Mutating a minibinder against a DUF7659 family protein

The target is a DUF7659 family protein: MSYLELKRKHQSELSKFPLFFAFNESQFEDGMNKLGLKPNETDKINRINACCYCKKSDSKSYKNMYKRFALEKREALKDDNYVLEMFQCEMKNHEYDLTHDDKEVIEACGLDMFEMNSSQRLRLLYIQAKKSFLSLCYD

The starting minibinder is: MSKEELIKEAIKLMEENGFIKSDSKAGLEQAKDLARAQLGKYSTYELKKQIKVLEALRDEKNNQ

Predicted starting complex, target first:
Amino acid sequence: MSYLELKRKHQSELSKFPLFFAFNESQFEDGMNKLGLKPNETDKINRINACCYCKKSDSKSYKNMYKRFALEKREALKDDNYVLEMFQCEMKNHEYDLTHDDKEVIEACGLDMFEMNSSQRLRLLYIQAKKSFLSLCYD
Amino acid sequence: MSKEELIKEAIKLMEENGFIKSDSKAGLEQAKDLARAQLGKYSTYELKKQIKVLEALRDEKNNQ
């Protein structure tokens, strides 16, 4: 599975999970209704990050979904072609040809400098992706 | 502004309002992915409305 395919899969699953998004009282009331709850049943929901809410009865399913996402990403990192695509995609997304900011690209991939320093393989693949990305920018 | 650019702006405003928080870089990226998933459900028109709501909340916070 390619980087973009896995990313789209996870995004689609996340979009389908029974959550609602609310910054104000009107949005909160609408969201509670979509979950089949009265607006005052706030004891039956959890607030998660990014002003999103889910039912407490769905919290285990939510956590398990993210555990599976993490395992799938870790397994995908074993494929050199996946890693090369991942680095190139995030170099494009973060305008690496203008910024030359390696840390921003690495963090966007969900990696940190400890992981990069611990893996000669990842460092070599990063160098390869950078070379390929920059050659396309020069035409 | 494209839909992608509007989503990026909305996430920036959510960060300014303190709605996206984490003790780790991995947690921060996870929270941004959650926000992208939810914001992606909106039309361009709805995104512009969300941005106005977020700007008003930021301005209220700044005027305390």
């Amino acid at each position: 599975m390619s980087y973009l395919e896995l990313k789209r899969k996870h995004q689609s699953e996340l979009s389908k999970f029974p959550l609602f998004f609310a910054f104000n009282e009107s949005q909160f009331e609408d969201g509670m209704n979509k979950l089949g709850l009265k607006p005052n049943e706030t004891d039956k929901i959890n607030r998660i990050n990014a002003c999103c809410y889910c039912k407490k009865s769905d919290s285990k399913s939510y956590k398990n979904m993210y555990k599976r996402f993490a395992l799938e990403k870790r397994e995908a990192l074993k494929d050199d072609n996946y890693v090369l695509e991942m680095f190139q995609c995030e170099m494009k997304n973060h305008e690496y040809d203008l910024t030359h900011d390696d840390k921003e690209v690495i963090e966007a991939c969900g990696l940190d400098m400890f992981e990069m320093n611990s893996s000669q393989r990842l460092r070599l693949l990063y160098i390869q992706a950078k070379k390929s990305f920059l050659s396309l920018c020069y035409d | 502004m494209s839909k992608e650019e509007l989503i990026k702006e909305a996430i920036k405003l959510m960060e300014e309002n303190g709605f996206i928080k984490s003790d780790s870089k991995a947690g921060l990226e996870q929270a941004k992915d959650l926000a992208r998933a939810q914001l992606g459900k909106y039309s361009t028109y709805e995104l512009k409305k969300q941005i106005k709501v977020l700007e008003a909340l930021r301005d209220e916070k700044n005027n305390q």

Every structure and outcome here is a computed prediction about the interface, not a measurement.

What happens when the binder takes the mutations I20→L and D33→E?

Result: The pair is neither favored nor disfavored by the calculation, so the starting design stays. In a binder loop, L20 rests on target A50 as isoleucine did. In helix 2, E33 gains a backbone hydrogen bond to target Q11 and a salt bridge to target K73, with no net benefit.

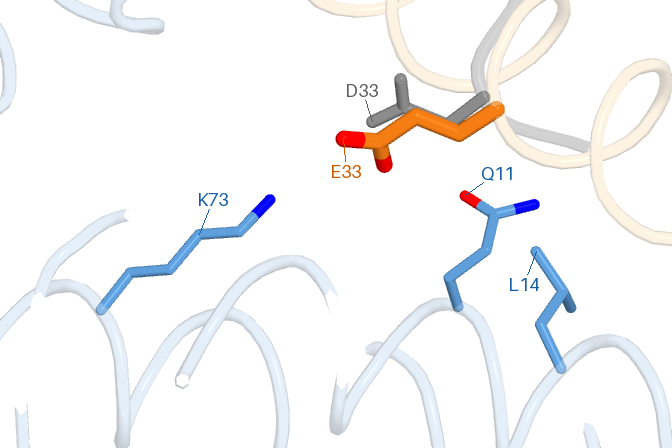
D33→E with target Q11, L14 and K73, showing the old side chain in gray, the new in orange and target residues in blue. These views use one predicted model apiece and draw its polar contacts as dashes; the text goes by what most predictions agree on, which may be fewer bonds.

How about L39→F and K41→R, both in helix 2?

Result: This step is favored by the calculation and becomes the best design so far. F39 only grazes target F21, and R41 lies against target S15 without lysine's hydrogen bond. The gain may be indirect: although some contacts with target A50 go, binder L34 reaches target L19, and binder Q38 hydrogen-bonds to the target backbone at L14 and S15. Neither mutation can be credited alone.

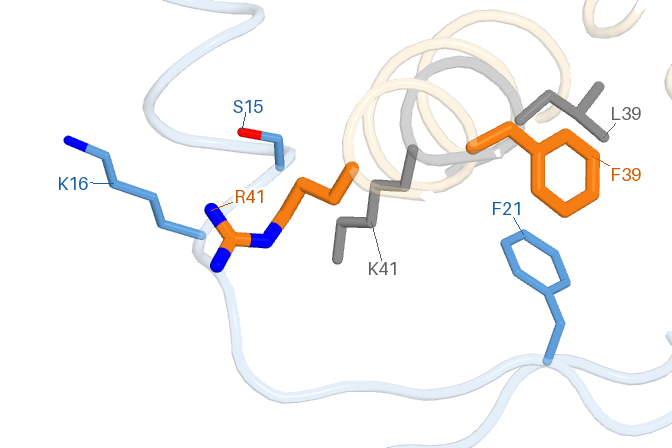
K41→R and L39→F with target S15, K16 and F21.

Building on that, what do F19→Y in the loop and L57→Q in helix 3 do?

Result: The calculation disfavors them. Y19 holds target F23 and C51 but leaves A50, while Q57 trades packing on F23 for a hydrogen bond to its backbone. Binder Q38 also loses its bonds to the target backbone at S15 and F17.

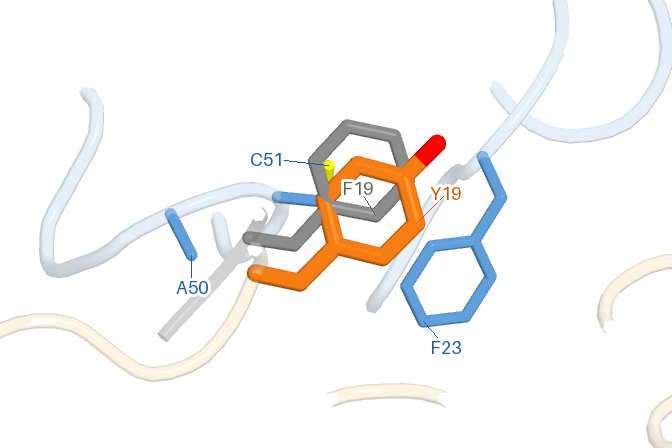
F19→Y with target F23, A50 and C51.

What if F19→M comes with R41→Q?

Result: The combination is strongly disfavored. M19 swaps packing on target A50 for a bond between backbones, and Q41 bonds to the backbone of target S15. Binder L34 and Q38, however, lose the contacts gained in the second step, which may outweigh these additions.

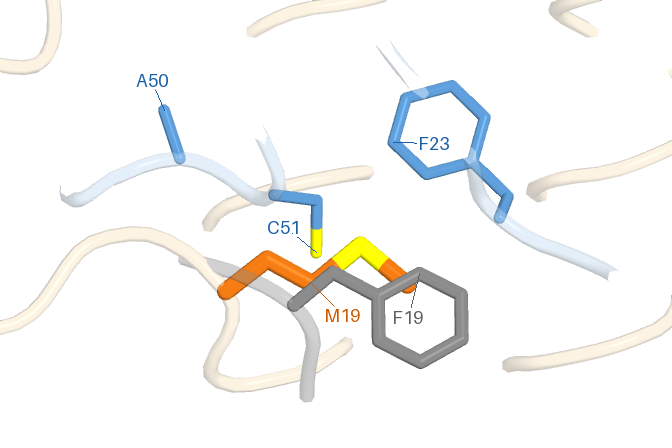
F19→M with target F23, A50 and C51.

How does R41→K fare alongside V53→L in helix 3?

Result: It is disfavored by the calculation. L53, like valine, hardly meets the target. K41 regains its bond to the backbone of target S15, while binder Q38 loses its bonds to target S15 and F17. Arginine may leave Q38 better placed.

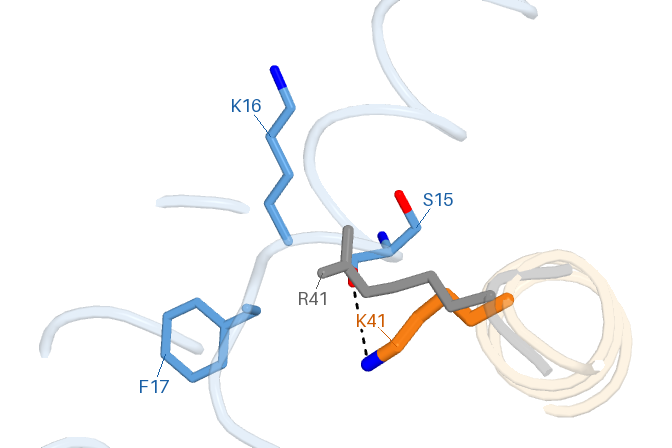
R41→K with target S15, K16 and F17.

What follows from D33→E and L34→E, neighbors in helix 2?

Result: The calculation strongly disfavors this step. E34 leaves target L19 for L14 and hydrogen-bonds to target N49 and Y62, and E33 again bonds to target Q11. Binder Q38 loses its bonds to target S15 and F17. Since D33→E was part of a neutral pair earlier, the likelier cost is a charge at position 34 among hydrophobic side chains.

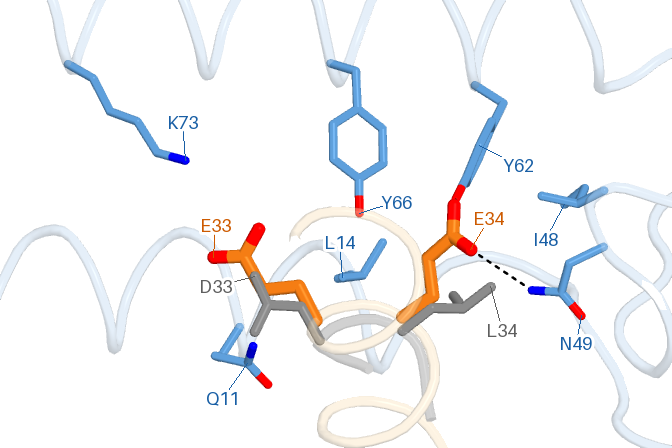
L34→E and D33→E with target Q11, L14, I48, N49, Y62, Y66 and K73.

And Q50→N with L57→Q, both in helix 3?

Result: The calculation favors the pair, and both join the best design so far. The shorter N50 still touches target F23 and bonds to target Q27. Q57 bonds to the backbone of F23, and binder Q38 now also presses against target S15. The same L57→Q was disfavored alongside F19→Y, suggesting that tyrosine was the burden there.

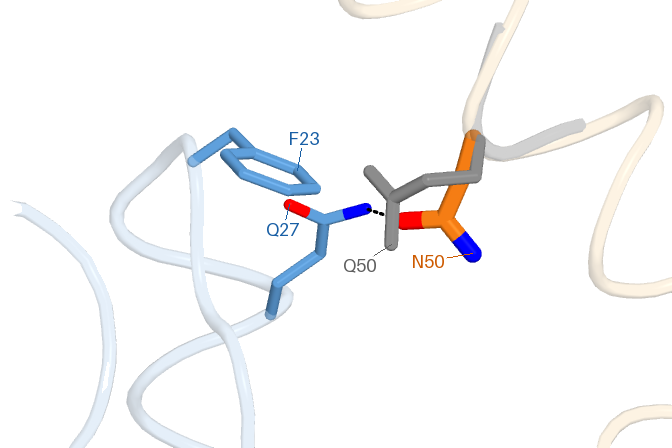
Q50→N with target F23 and Q27.

From this design, where do E29→Y and R41→K in helix 2 lead?

Result: The variant is disfavored. Where E29 had no lasting contact, Y29 lies against target H94 and A108 and bonds to target E104. Yet with lysine at 41, binder Q38 again loses its bonds to target S15 and F17. A broader interface apparently does not make up for that.

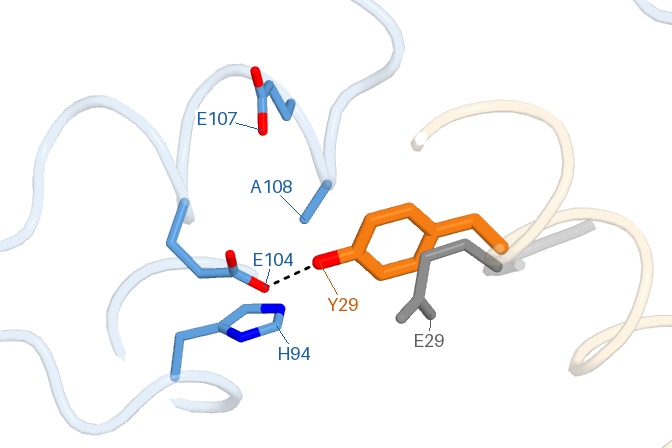
E29→Y with target H94, E104, E107 and A108.

What about A35→N in helix 2 together with Q57→H?

Result: Together they are strongly disfavored by the calculation. N35 still touches target F21, and H57 still bonds to the backbone of target F23. Binder Q38 loses its bond to target S15, but the contacts do not fully explain so large a drop.

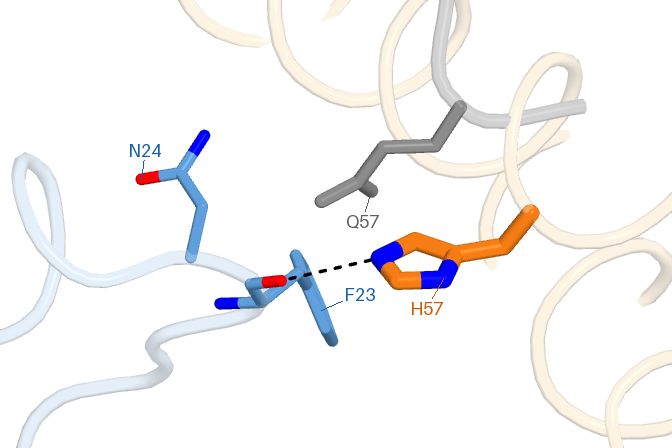
Q57→H with target F23 and N24.

How does helix 2 respond to A37→N and Q38→T?

Result: This step is heavily disfavored. Q38 bonded to the target backbone at L14, S15 and F17 while lying against S15, L19 and F21. Threonine keeps only the F21 contact, probably because it is too short to reach further. N37 bonds to the backbone of target Q11 but gives up alanine's contact with target S15.

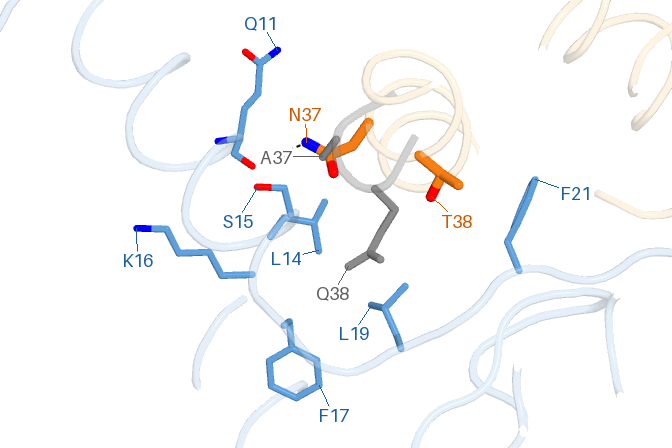
Q38→T and A37→N with target Q11, L14, S15, K16, F17, L19 and F21.

What comes of Y42→F, in the loop after helix 2, and L54→M in helix 3?

Result: The calculation disfavors the change. F42 loses tyrosine's light touch on target F21, and M54 sits on target F23 as leucine did. These small differences leave the cause unclear.

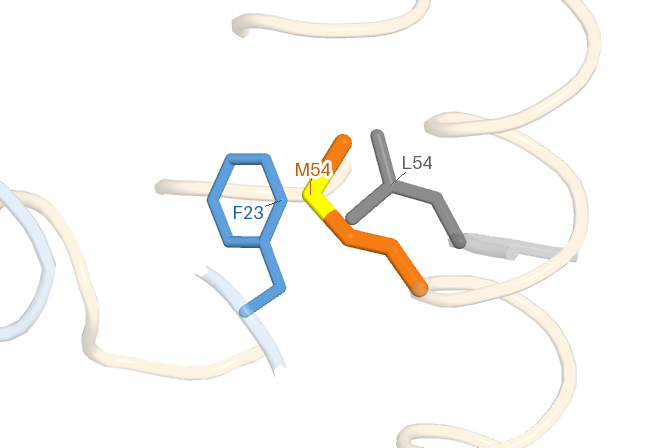
L54→M with target F23.

What happens with M14→F in helix 1 and L34→K?

Result: They are strongly disfavored. Previously M14 lay against target F21 and F23, and L34 against target L19. The variant cannot be placed reliably on the target, so its contacts are unknown, though a charge at position 34 may again be costly.

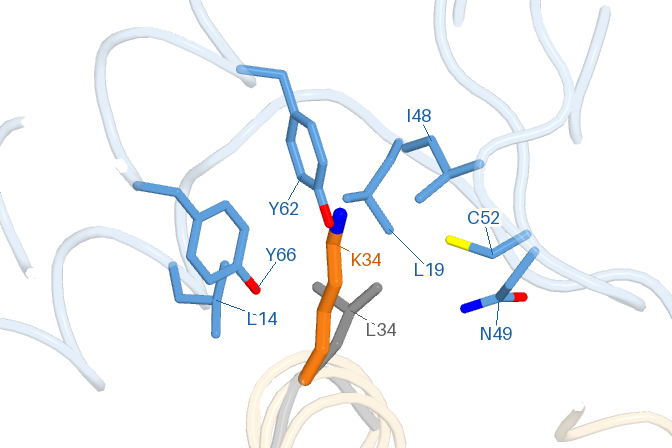
L34→K, with the variant overlaid on the earlier design's pose, beside target L14, L19, I48, N49, C52, Y62 and Y66.

And if M14→F is paired with L34→V?

Result: This too is strongly disfavored by the calculation. F14 adds target C51 to its neighbors, and V34 meets target L14 and C52 instead of L19. Despite new contacts along helix 2, binder Q38 loses its bonds to target L14 and S15. Either the larger ring or the shorter valine could be shifting the helix.

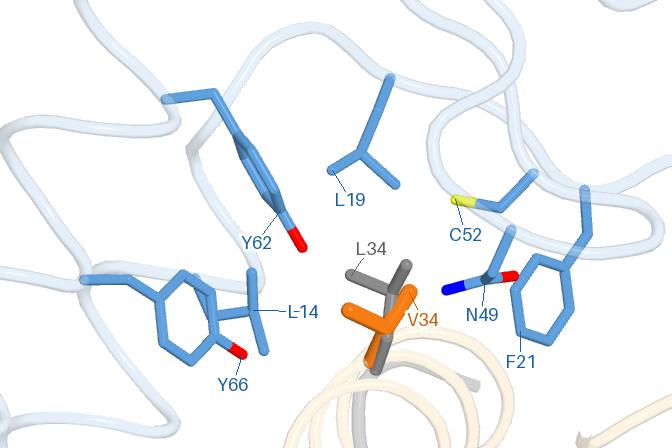
L34→V with target L14, L19, F21, N49, C52, Y62 and Y66.

How do the loop mutations G18→W and F19→M fare?

Result: The calculation disfavors them by a wide margin. W18 settles on target N49 and A50, but M19 keeps no stable contact where phenylalanine covered target F23, A50 and C51. Replacing flexible glycine with a bulky ring may reshape the loop.

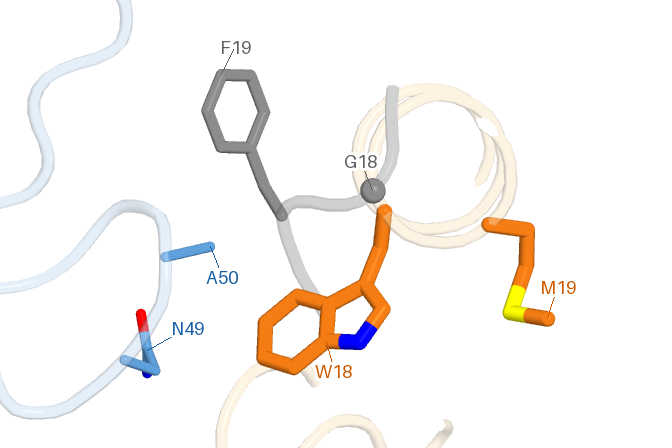
F19→M and G18→W with target N49 and A50, the old binder overlaid on the new pose.

What do R41→E and V53→R bring?

Result: The design is strongly disfavored. E41 hydrogen-bonds to target S15, and R53 reaches target N24. Meanwhile binder A37 leaves target Q11, and binder Q38 loses its bonds to target L14 and S15. As with lysine and glutamine, a bond from position 41 to S15 coincides with Q38 losing its own, which suggests competition.

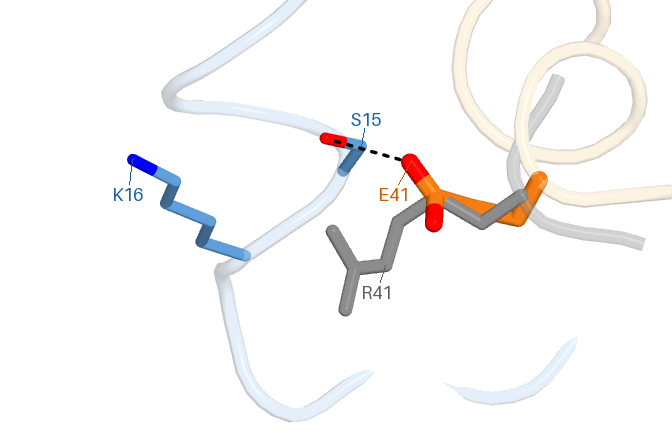
R41→E with target S15 and K16.

What is the effect of F19→H with A37→I?

Result: The calculation strongly disfavors the pair. The more polar H19 keeps target C51 and makes a backbone bond with target A50, but it and binder M14 both leave target F23. The bulkier I37 loses target S15, and binder Q38 loses its bond to target L14. Either mutation could be responsible.

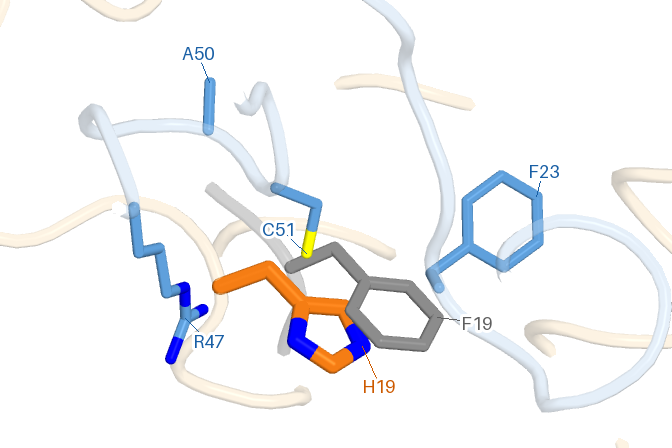
F19→H with target F23, R47, A50 and C51.

The best design overall carries L39→F, K41→R, Q50→N and L57→Q. It is strongly favored over the start, and its interface is predicted with confidence.

Its sequence is: MSKEELIKEAIKLMEENGFIKSDSKAGLEQAKDLARAQFGRYSTYELKKNIKVLEAQRDEKNNQ

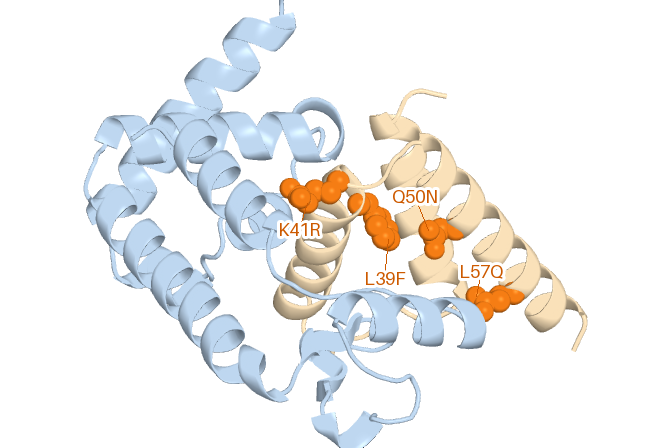
The final complex, with the target in pale blue, the binder in pale orange and side chains that differ from the start as orange spheres.

So what does this target want? The predictions favor hydrophobic cover for target F21 and F23, supplied by binder M14, F19, A35, F39 and L54, with binder L34 on target L19. They also favor glutamine at binder position 38, long enough to bond to the target backbone at L14, S15 and F17, flanked by a small A37 and by R41. In helix 3 they favor the amides N50 and Q57 together, bonding to target Q27 and the backbone of target F23, respectively.

Because the mutations come in pairs, individual blame remains an inference. Still, the predictions disfavor every tested design that replaces binder F19, L34 or R41, enlarges A35 or A37, or shortens Q38. Above all, they favor preserving the bonds from Q38 to the target backbone over adding contacts elsewhere.